A minibinder against a Nudix hydrolase domain

The target is a Nudix hydrolase domain-containing protein from Nitrobacteraceae. The site is a patch of strands and neighbouring loops, rich in lysine and arginine, and the binder is a 72-residue protein with three helices. All structures and changes in binding described here are computational predictions, not experimental observations.

Target sequence: MKYKQFAALPFRVEASELSILLITTRRKRRWSVPKGSPMLCKRPHRVAAIEAYEEAGLRGKIGRQALGRFKHSKRKGKRRILCEVALYPLQVKKQHGRFPERGQRKLIWLPASQAARRVHRGKLRRLIESFARVHAKRH

Starting binder: QSSEEIERLAQEFMARFQRFAESDDDDDEDAEDEIIRMYDRTISILWTQYRETGDLRALELREEVQDSVFDQ

Here is the predicted structure of the unmutated complex.
């Protein structure tokens, strides 16, 4: 089985503006989204929600359908491998000030277009842009 | 695509990926983006060859390429 991860795209709408929460990765300090590896007996979207809480203190409504998938590399031992990440939309209802990984990452809310530009160009950026387009068409 | 061409394509990608995987520069996002594009292109070519011609070697090479980049 391919190595997979599950990520949350945390968003909220305030005054009709779509905002996305980004976090920095632990080792590379790059702007990205909360994500993690499979958990025993957990559906992928539930894993994404759990990781959003553990890494960013977020609670809300997690979508059951992935927005899409992107790849990234990670180091395992002396070599890098690829991981495939499924991205799930998380409508944030609560942002806790205390949570398991507090202080390990920077967190930032940005308007969706700014969030897309803050992540490295590639599939994750395109997924954020597509999510924003779908939102704009509904409003 | 001949059998020699798909064999060369797969081997060139896997060699290129091995150099990427052994590099110490984990912060080079452009290198990461490039290797992912090359992976996706290689997989697509091999899959298309198998789907359109039934070439089982293309299918085997696709699996080898996938195994070379993902953790076991």
């Amino acid at each position: 089985m391919k190595y997979k991860q599950f990520a949350a795209l945390p968003f909220r709408v305030e005054a009709s503006e779509l905002s996305i929460l980004l976090i920095t990765t632990r080792r590379k300090r790059r702007w990205s989204v909360p994500k993690g590896s499979p958990m025993l007996c957990k559906r992928p979207h539930r894993v994404a929600a759990i990781e959003a809480y553990e890494e960013a203190g977020l609670r809300g409504k997690i979508g059951r359908q992935a927005l899409g998938r992107f790849k990234h590399s990670k180091r395992k031992g002396k070599r890098r491998i690829l991981c495939e990440v499924a991205l799930y939309p998380l409508q944030v209802k609560k942002q806790h000030g205390r949570f398991p990984e507090r202080g390990q990452r920077k967190l930032i809310w940005l308007p969706a277009s700014q969030a897309a530009r803050r992540v490295h160009r590639g599939k994750l950026r395109r997924l954020i842009e597509s999510f924003a387009r779908v939102h704009a068409k509904r409003h | 695509q001949s059998s020699e061409e798909i064999e060369r394509l797969a081997q060139e990608f896997m060699a290129r990926f091995q150099r990427f995987a052994e590099s110490d520069d984990d912060d080079d996002e452009d290198a990461e983006d490039e290797i992912i594009r090359m992976y996706d292109r290689t997989i697509s070519i091999l899959w298309t060859q198998y789907r359109e011609t039934g070439d089982l070697r293309a299918l085997e090479l696709r699996e080898e390429v996938q195994d070379s980049v993902f953790d076991q």

Each round makes replacements in the binder and compares the result with the reference, the best design so far.

The first round, Gln1→Met + Glu29→Gln + Gln66→Asp, leaves predicted binding essentially unchanged, and the starting design remains the reference. In the second helix, Gln29 still rests against target Arg30 and His120 but gives up the glutamate's salt bridge and hydrogen bonds, which suggests that these are dispensable. Positions 1 and 66 make no lasting contact before or after.

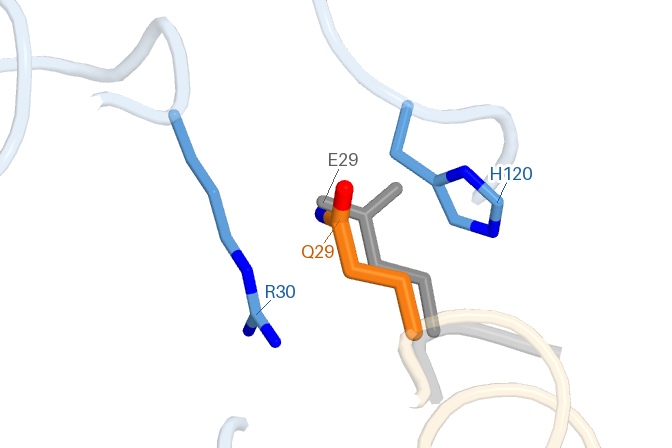
Glu29→Gln beside target Arg30 and His120, with the old side chain gray, the new one orange and target residues blue. In every panel, a dashed line is a polar contact in that particular model; the text goes by what most predictions agree on, which may be fewer bonds.

Glu29→Asn + Ile36→Leu + Asp40→Glu is predicted to bind far worse. Asn29 trades the salt bridge to target Arg30 for a hydrogen bond, Leu36 touches target Leu82 as well as Lys71, and Glu40 keeps the salt bridge to Lys71. Binder Asp25 loses a backbone hydrogen bond to target Arg80. These modest shifts do not explain so large a drop.

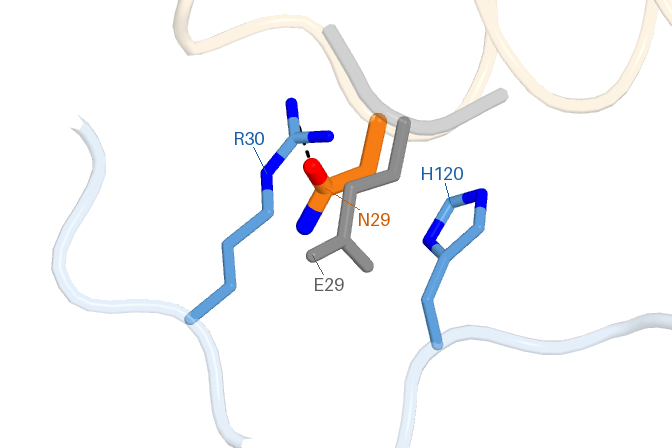
Glu29→Asn beside target Arg30 and His120.

With Glu22→Thr + Glu29→Gln + Phe70→Ala, predicted binding is improved, and this design becomes the reference. In the third helix, Phe70 lies against target Leu82 and Cys83, whereas Ala70 meets Lys2 and Tyr3 and makes a backbone hydrogen bond to Arg79. Binder Tyr39 gains contact with target Met1 and Leu82. Position 22 only grazes target Lys78, and Gln29 behaves as in the first round. The smaller residue at 70 may let the helix settle more closely, although it is not tested alone.

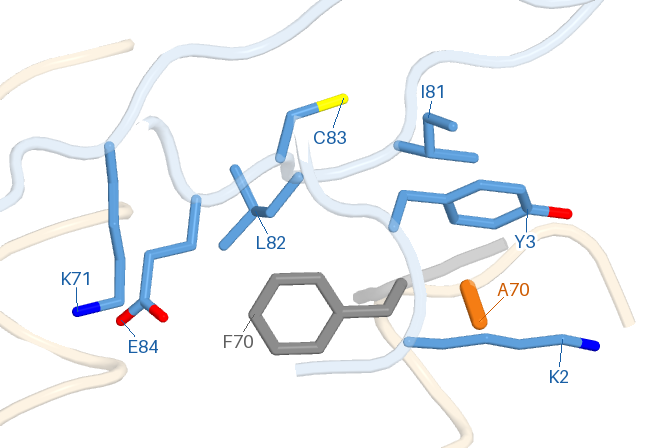
Phe70→Ala among target Lys2, Tyr3, Leu82 and Cys83.

Ala21→Asp + Tyr39→Trp + Asp71→Tyr is expected to be a much weaker binder. Asp21, in the first helix, gains a salt bridge to target Arg79, but the backbone-to-backbone bond with Arg80 is gone, as is binder Gln18's hydrogen bond to Arg79. Trp39 loses target Met1, and Tyr71 gives up target Tyr3 and a salt bridge to Lys76 to lie against Arg79. A new charge pair apparently cannot offset these losses.

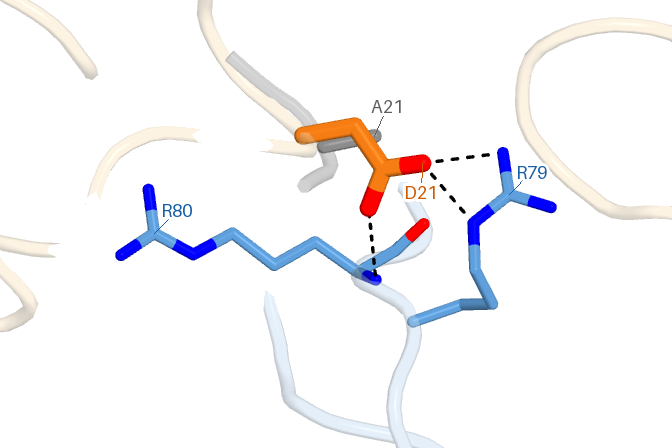
Ala21→Asp beside target Arg79 and Arg80.

After Gln29→Lys + Glu32→Phe + Ala70→Tyr, predicted binding is greatly reduced, with no reliable model of the complex. Phenylalanine cannot reproduce Glu32's hydrogen bonds to target Ser73, and lysine brings positive charge toward target Arg30. Tyrosine restores bulk where Ala70 meets target Lys2 and Tyr3. Any of these could contribute.

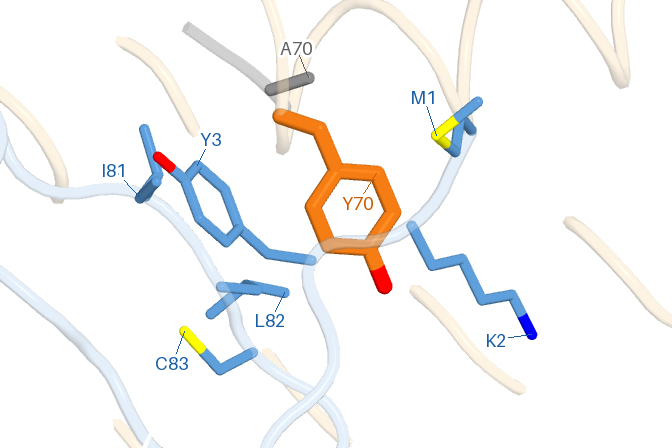
Ala70→Tyr near target Met1, Lys2, Tyr3 and Leu82.

Phe20→Ser + Gln29→Met + Glu32→Asn is predicted to bind much worse, and its position on the target is uncertain. Serine removes the ring that covers target Ser73 and Arg80, while the shorter, neutral Asn32 may fail to reach Ser73. Methionine takes the polar tip from the side chain beside target Arg30 and His120.

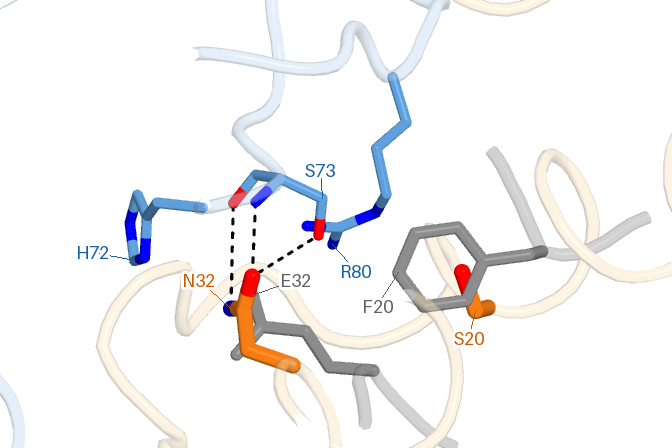
Glu32→Asn and Phe20→Ser near target His72, Ser73 and Arg80.

For Phe17→Met + Asp33→Gly + Tyr39→Arg, predicted binding falls sharply and no trustworthy arrangement emerges. Both lost rings, from the first and second helices, lie on target Leu82 in the reference. Arg39 would place a positive charge near target Lys71, and Gly33 removes a hydrogen bond to target His120 while probably loosening its helix.

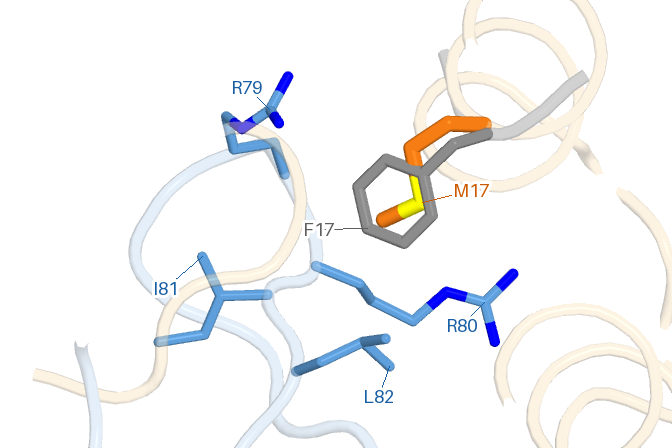
Phe17→Met near target Ile81 and Leu82, with the variant laid onto the reference pose.

Asp26→Gln + Asp27→Glu + Val69→Tyr is expected to be a far weaker binder, without a dependable bound structure. In the loop after the first helix, Asp26 pairs with target Arg75 and Arg80, and Asp27 with Arg30. The replacements neutralize one and lengthen the other. Tyrosine may also be too large where Val69 sits on target Leu82 and bonds to its backbone.

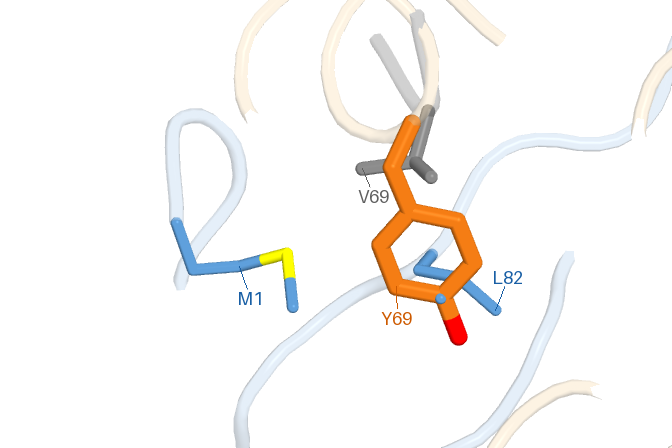
Val69→Tyr near target Met1 and Leu82, with the variant laid onto the reference pose.

Ala21→Tyr + Val69→Phe + Ala70→Phe greatly reduces predicted binding, and the binder is modelled on a different surface. Tyr21 hydrogen-bonds to target Arg59, and the phenylalanines gather around target Tyr53. The small residues they replace all make backbone hydrogen bonds at the original site, a close approach that rings probably obstruct.

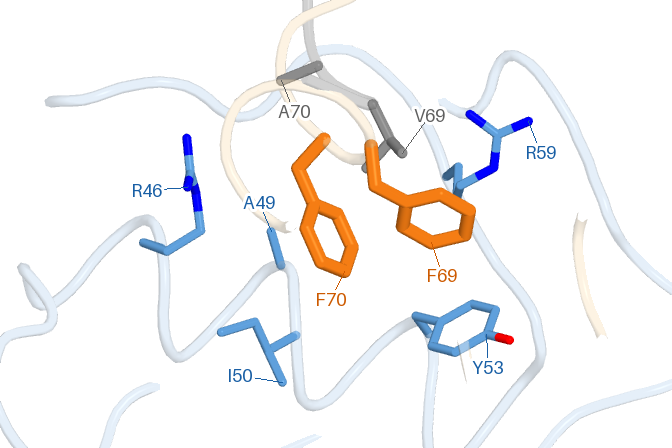
Ala70→Phe and Val69→Phe near target Arg46, Ile50, Tyr53 and Arg59, with the old binder laid onto the new pose.

Ala21→Trp + Asp40→Gln + Asp71→Gln is predicted to bind far worse, in an altered pose. Trp21 leaves target Arg79 and Arg80 for the stretch from Cys41 to Pro44. The glutamines lose the aspartates' salt bridges to target Lys71 and Lys76 and find no firm partners. Added bulk and lost charge are both plausible causes.

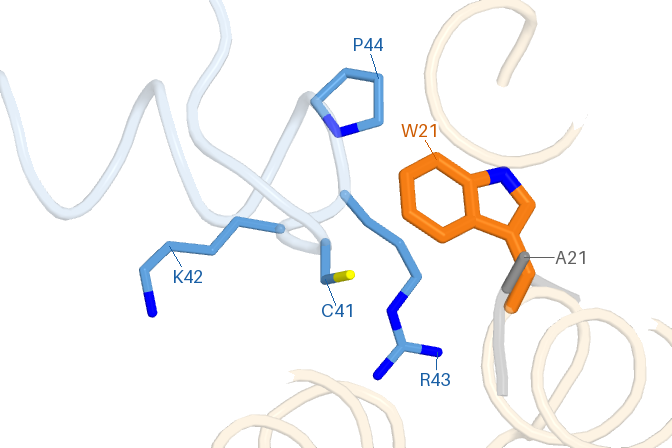
Ala21→Trp against target Cys41 to Pro44, with the old binder laid onto the new pose.

With Gln18→Asp + Glu32→Ser + Ile36→Tyr, predicted binding is much reduced and the binder cannot be placed reliably. Asp18 suits target Arg79 in charge but is shorter than the glutamine bonded to it. Ser32 probably cannot reach target Ser73, and Tyr36 may crowd target Lys71, against which the isoleucine rests.

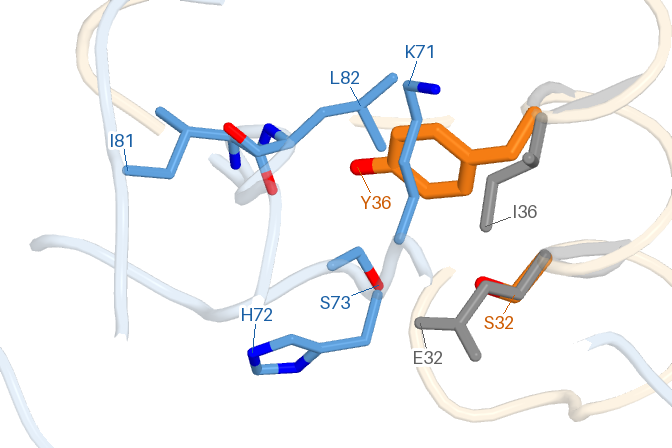
Ile36→Tyr and Glu32→Ser near target Lys71, His72 and Ser73, with the variant laid onto the reference pose.

Gln18→Glu + Arg19→Pro + Gln66→Asp is expected to be a stronger binder and becomes the reference. Glu18 turns a hydrogen bond with target Arg79 into a salt bridge. Position 19 has no steady contact either way, and Asp66 only brushes target Met1 and Lys2. Elsewhere, binder Ile35 reaches target Leu82 and Glu63 pairs with target Lys2, while Phe17 and Ala21 shed some packing. All three replacements make the binder more negative, which may suit this basic site, but their separate effects are unknown.

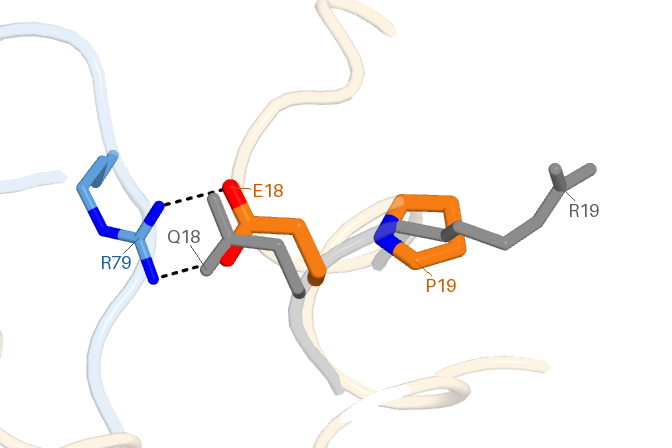
Gln18→Glu and Arg19→Pro near target Arg79.

Phe17→Trp + Gln29→Leu + Asp30→Gln is predicted to bind much worse, with no well-defined complex. Tryptophan may overfill Phe17's place on target Leu82. Leucine puts a nonpolar group beside target Arg30 and His120, and Gln30 lacks the charge that pairs with target Arg121.

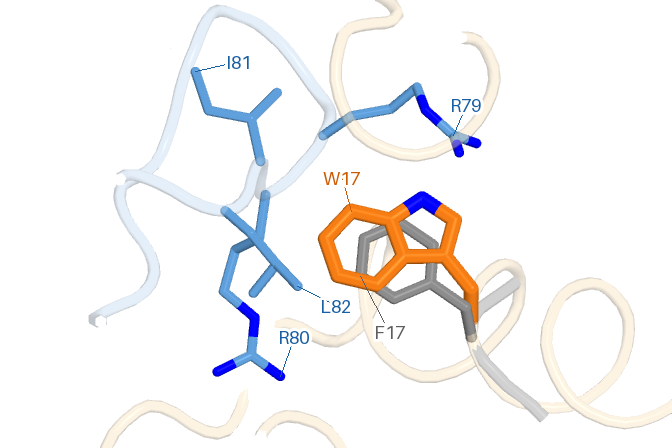
Phe17→Trp near target Ile81 and Leu82, with the variant laid onto the reference pose.

Predicted binding for Phe17→Leu + Phe20→Leu + Asp24→Met drops steeply, and the pose is uncertain. Leucines remain hydrophobic but lack the flat faces presented to target Leu82, Ser73 and Arg80, so shape may matter here. Asp24 hardly touches target Arg75, though its charge could still help.

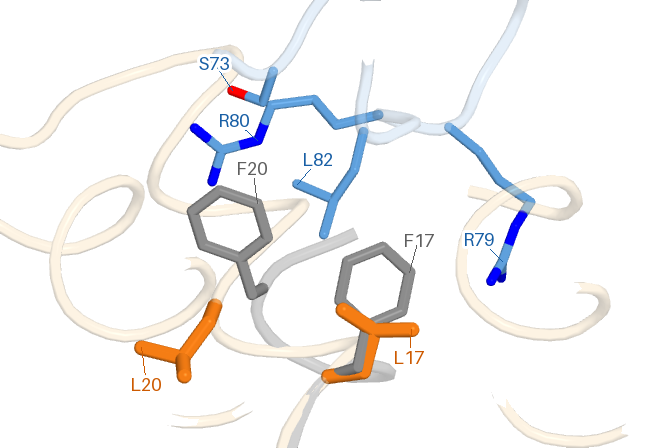
Phe20→Leu and Phe17→Leu near target Ser73, Arg80 and Leu82, with the variant laid onto the reference pose.

Asp25→Trp + Asp66→Gln + Asp67→Trp is expected to be a much weaker binder, and no convincing pose is found. Every replacement removes a negative charge, including the one Asp67 offers target Lys2. Tryptophan may also distort the loop where Asp25 makes a backbone hydrogen bond to target Arg80.

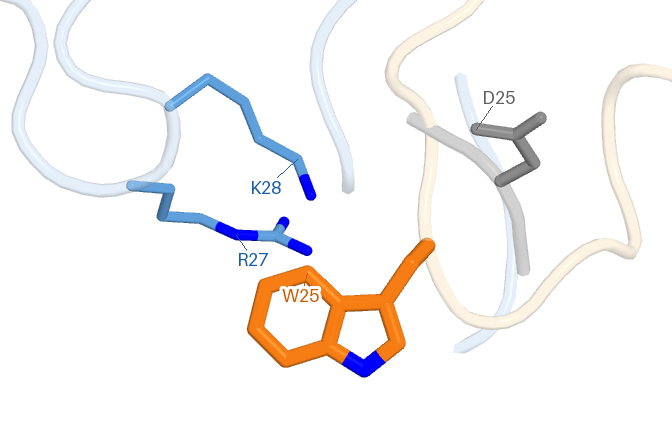
Asp25→Trp near target Arg27 and Lys28, with the variant laid onto the reference pose.

Phe17→Val + Ala21→Gln + Asp27→Trp is predicted to bind far worse. Val17 no longer reaches target Leu82. Gln21 lies along target Arg79 and bonds to the Arg80 backbone, but the pairing of the two backbones is lost. Trp27 keeps contact with target Lys28 and forfeits the bonds to Arg30, while binder Glu18 and Asp71 lose their salt bridges to target Arg79. The damage appears widely spread.

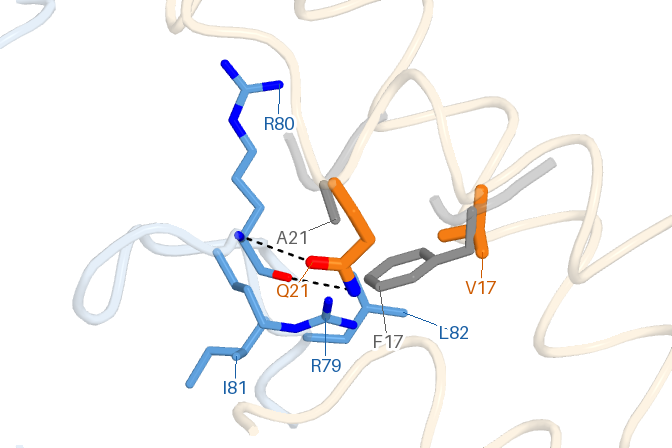
Ala21→Gln and Phe17→Val near target Arg79, Arg80 and Leu82.

After Asp28→Ser + Asp30→Asn + Val69→Glu, predicted binding is greatly reduced, without a credible docked structure. Asp28 makes only glancing contact with target Arg30, but Asn30 cannot keep the salt bridge to target Arg121. Glu69 would press a charge against hydrophobic target Leu82, which is probably costly even at a basic site.

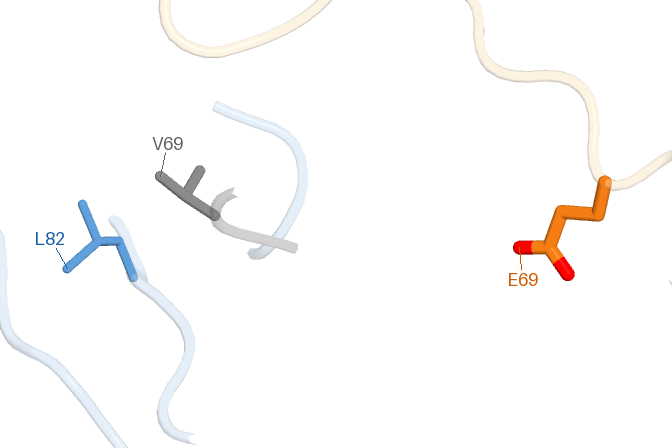
Val69→Glu beside target Leu82, with the variant laid onto the reference pose.

Glu18→Gln + Tyr39→Phe + Asp67→Asn leaves predicted binding about the same, and the reference stands. Phe39 keeps the tyrosine's contacts with target Met1, Lys71 and Leu82, so the hydroxyl seems unnecessary. Salt bridges to target Arg79 and Lys2 disappear, perhaps offset by new hydrogen bonds from binder Asp66 and Ser68. This cautions against crediting Glu18 alone for the earlier gain.

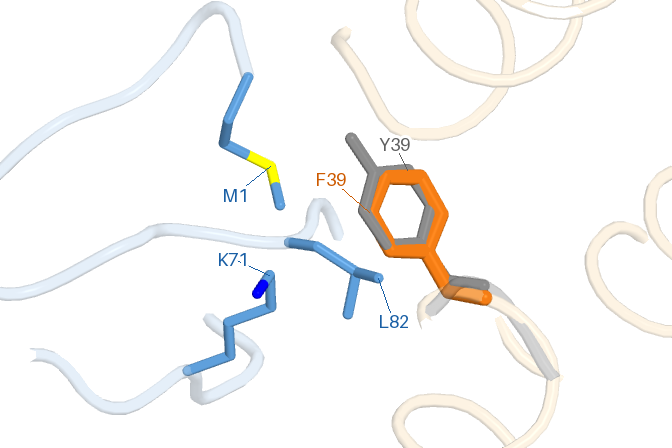
Tyr39→Phe among target Met1, Lys71 and Leu82.

The best design carries Gln18→Glu + Arg19→Pro + Glu22→Thr + Glu29→Gln + Gln66→Asp + Phe70→Ala. It is predicted to bind far better than the starting design, with a confidently modelled interface.

Final binder: QSSEEIERLAQEFMARFEPFATSDDDDDQDAEDEIIRMYDRTISILWTQYRETGDLRALELREEVDDSVADQ

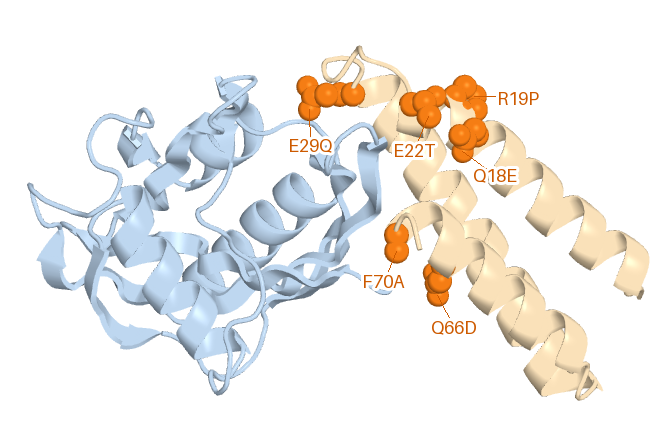
The final complex, with the target pale blue, the binder pale orange and side chains that differ from the start as orange spheres.

Because replacements come in groups, preferences at single positions are inferences. The predictions favor a hydrophobic cluster on target Leu82, formed by binder Phe17, Ile35, Val69 and a tyrosine or phenylalanine at 39, with Phe20 covering target Ser73 and Arg80. They favor small residues at binder positions 21 and 70, where the chains approach closely.

Around this core, the predictions favor acidic binder residues: Asp26 and Asp27 facing target Arg75, Arg80 and Arg30, Asp30 facing Arg121, Asp40 facing Lys71, and Glu32 hydrogen-bonding to Ser73. Binder positions 18, 29 and 67 appear to accept either an acid or its matching amide. The changes to avoid are large side chains at 21, 69 or 70, loss of the phenylalanines at 17 and 20, charges against target Leu82, and removal of acids from the loop after the first helix.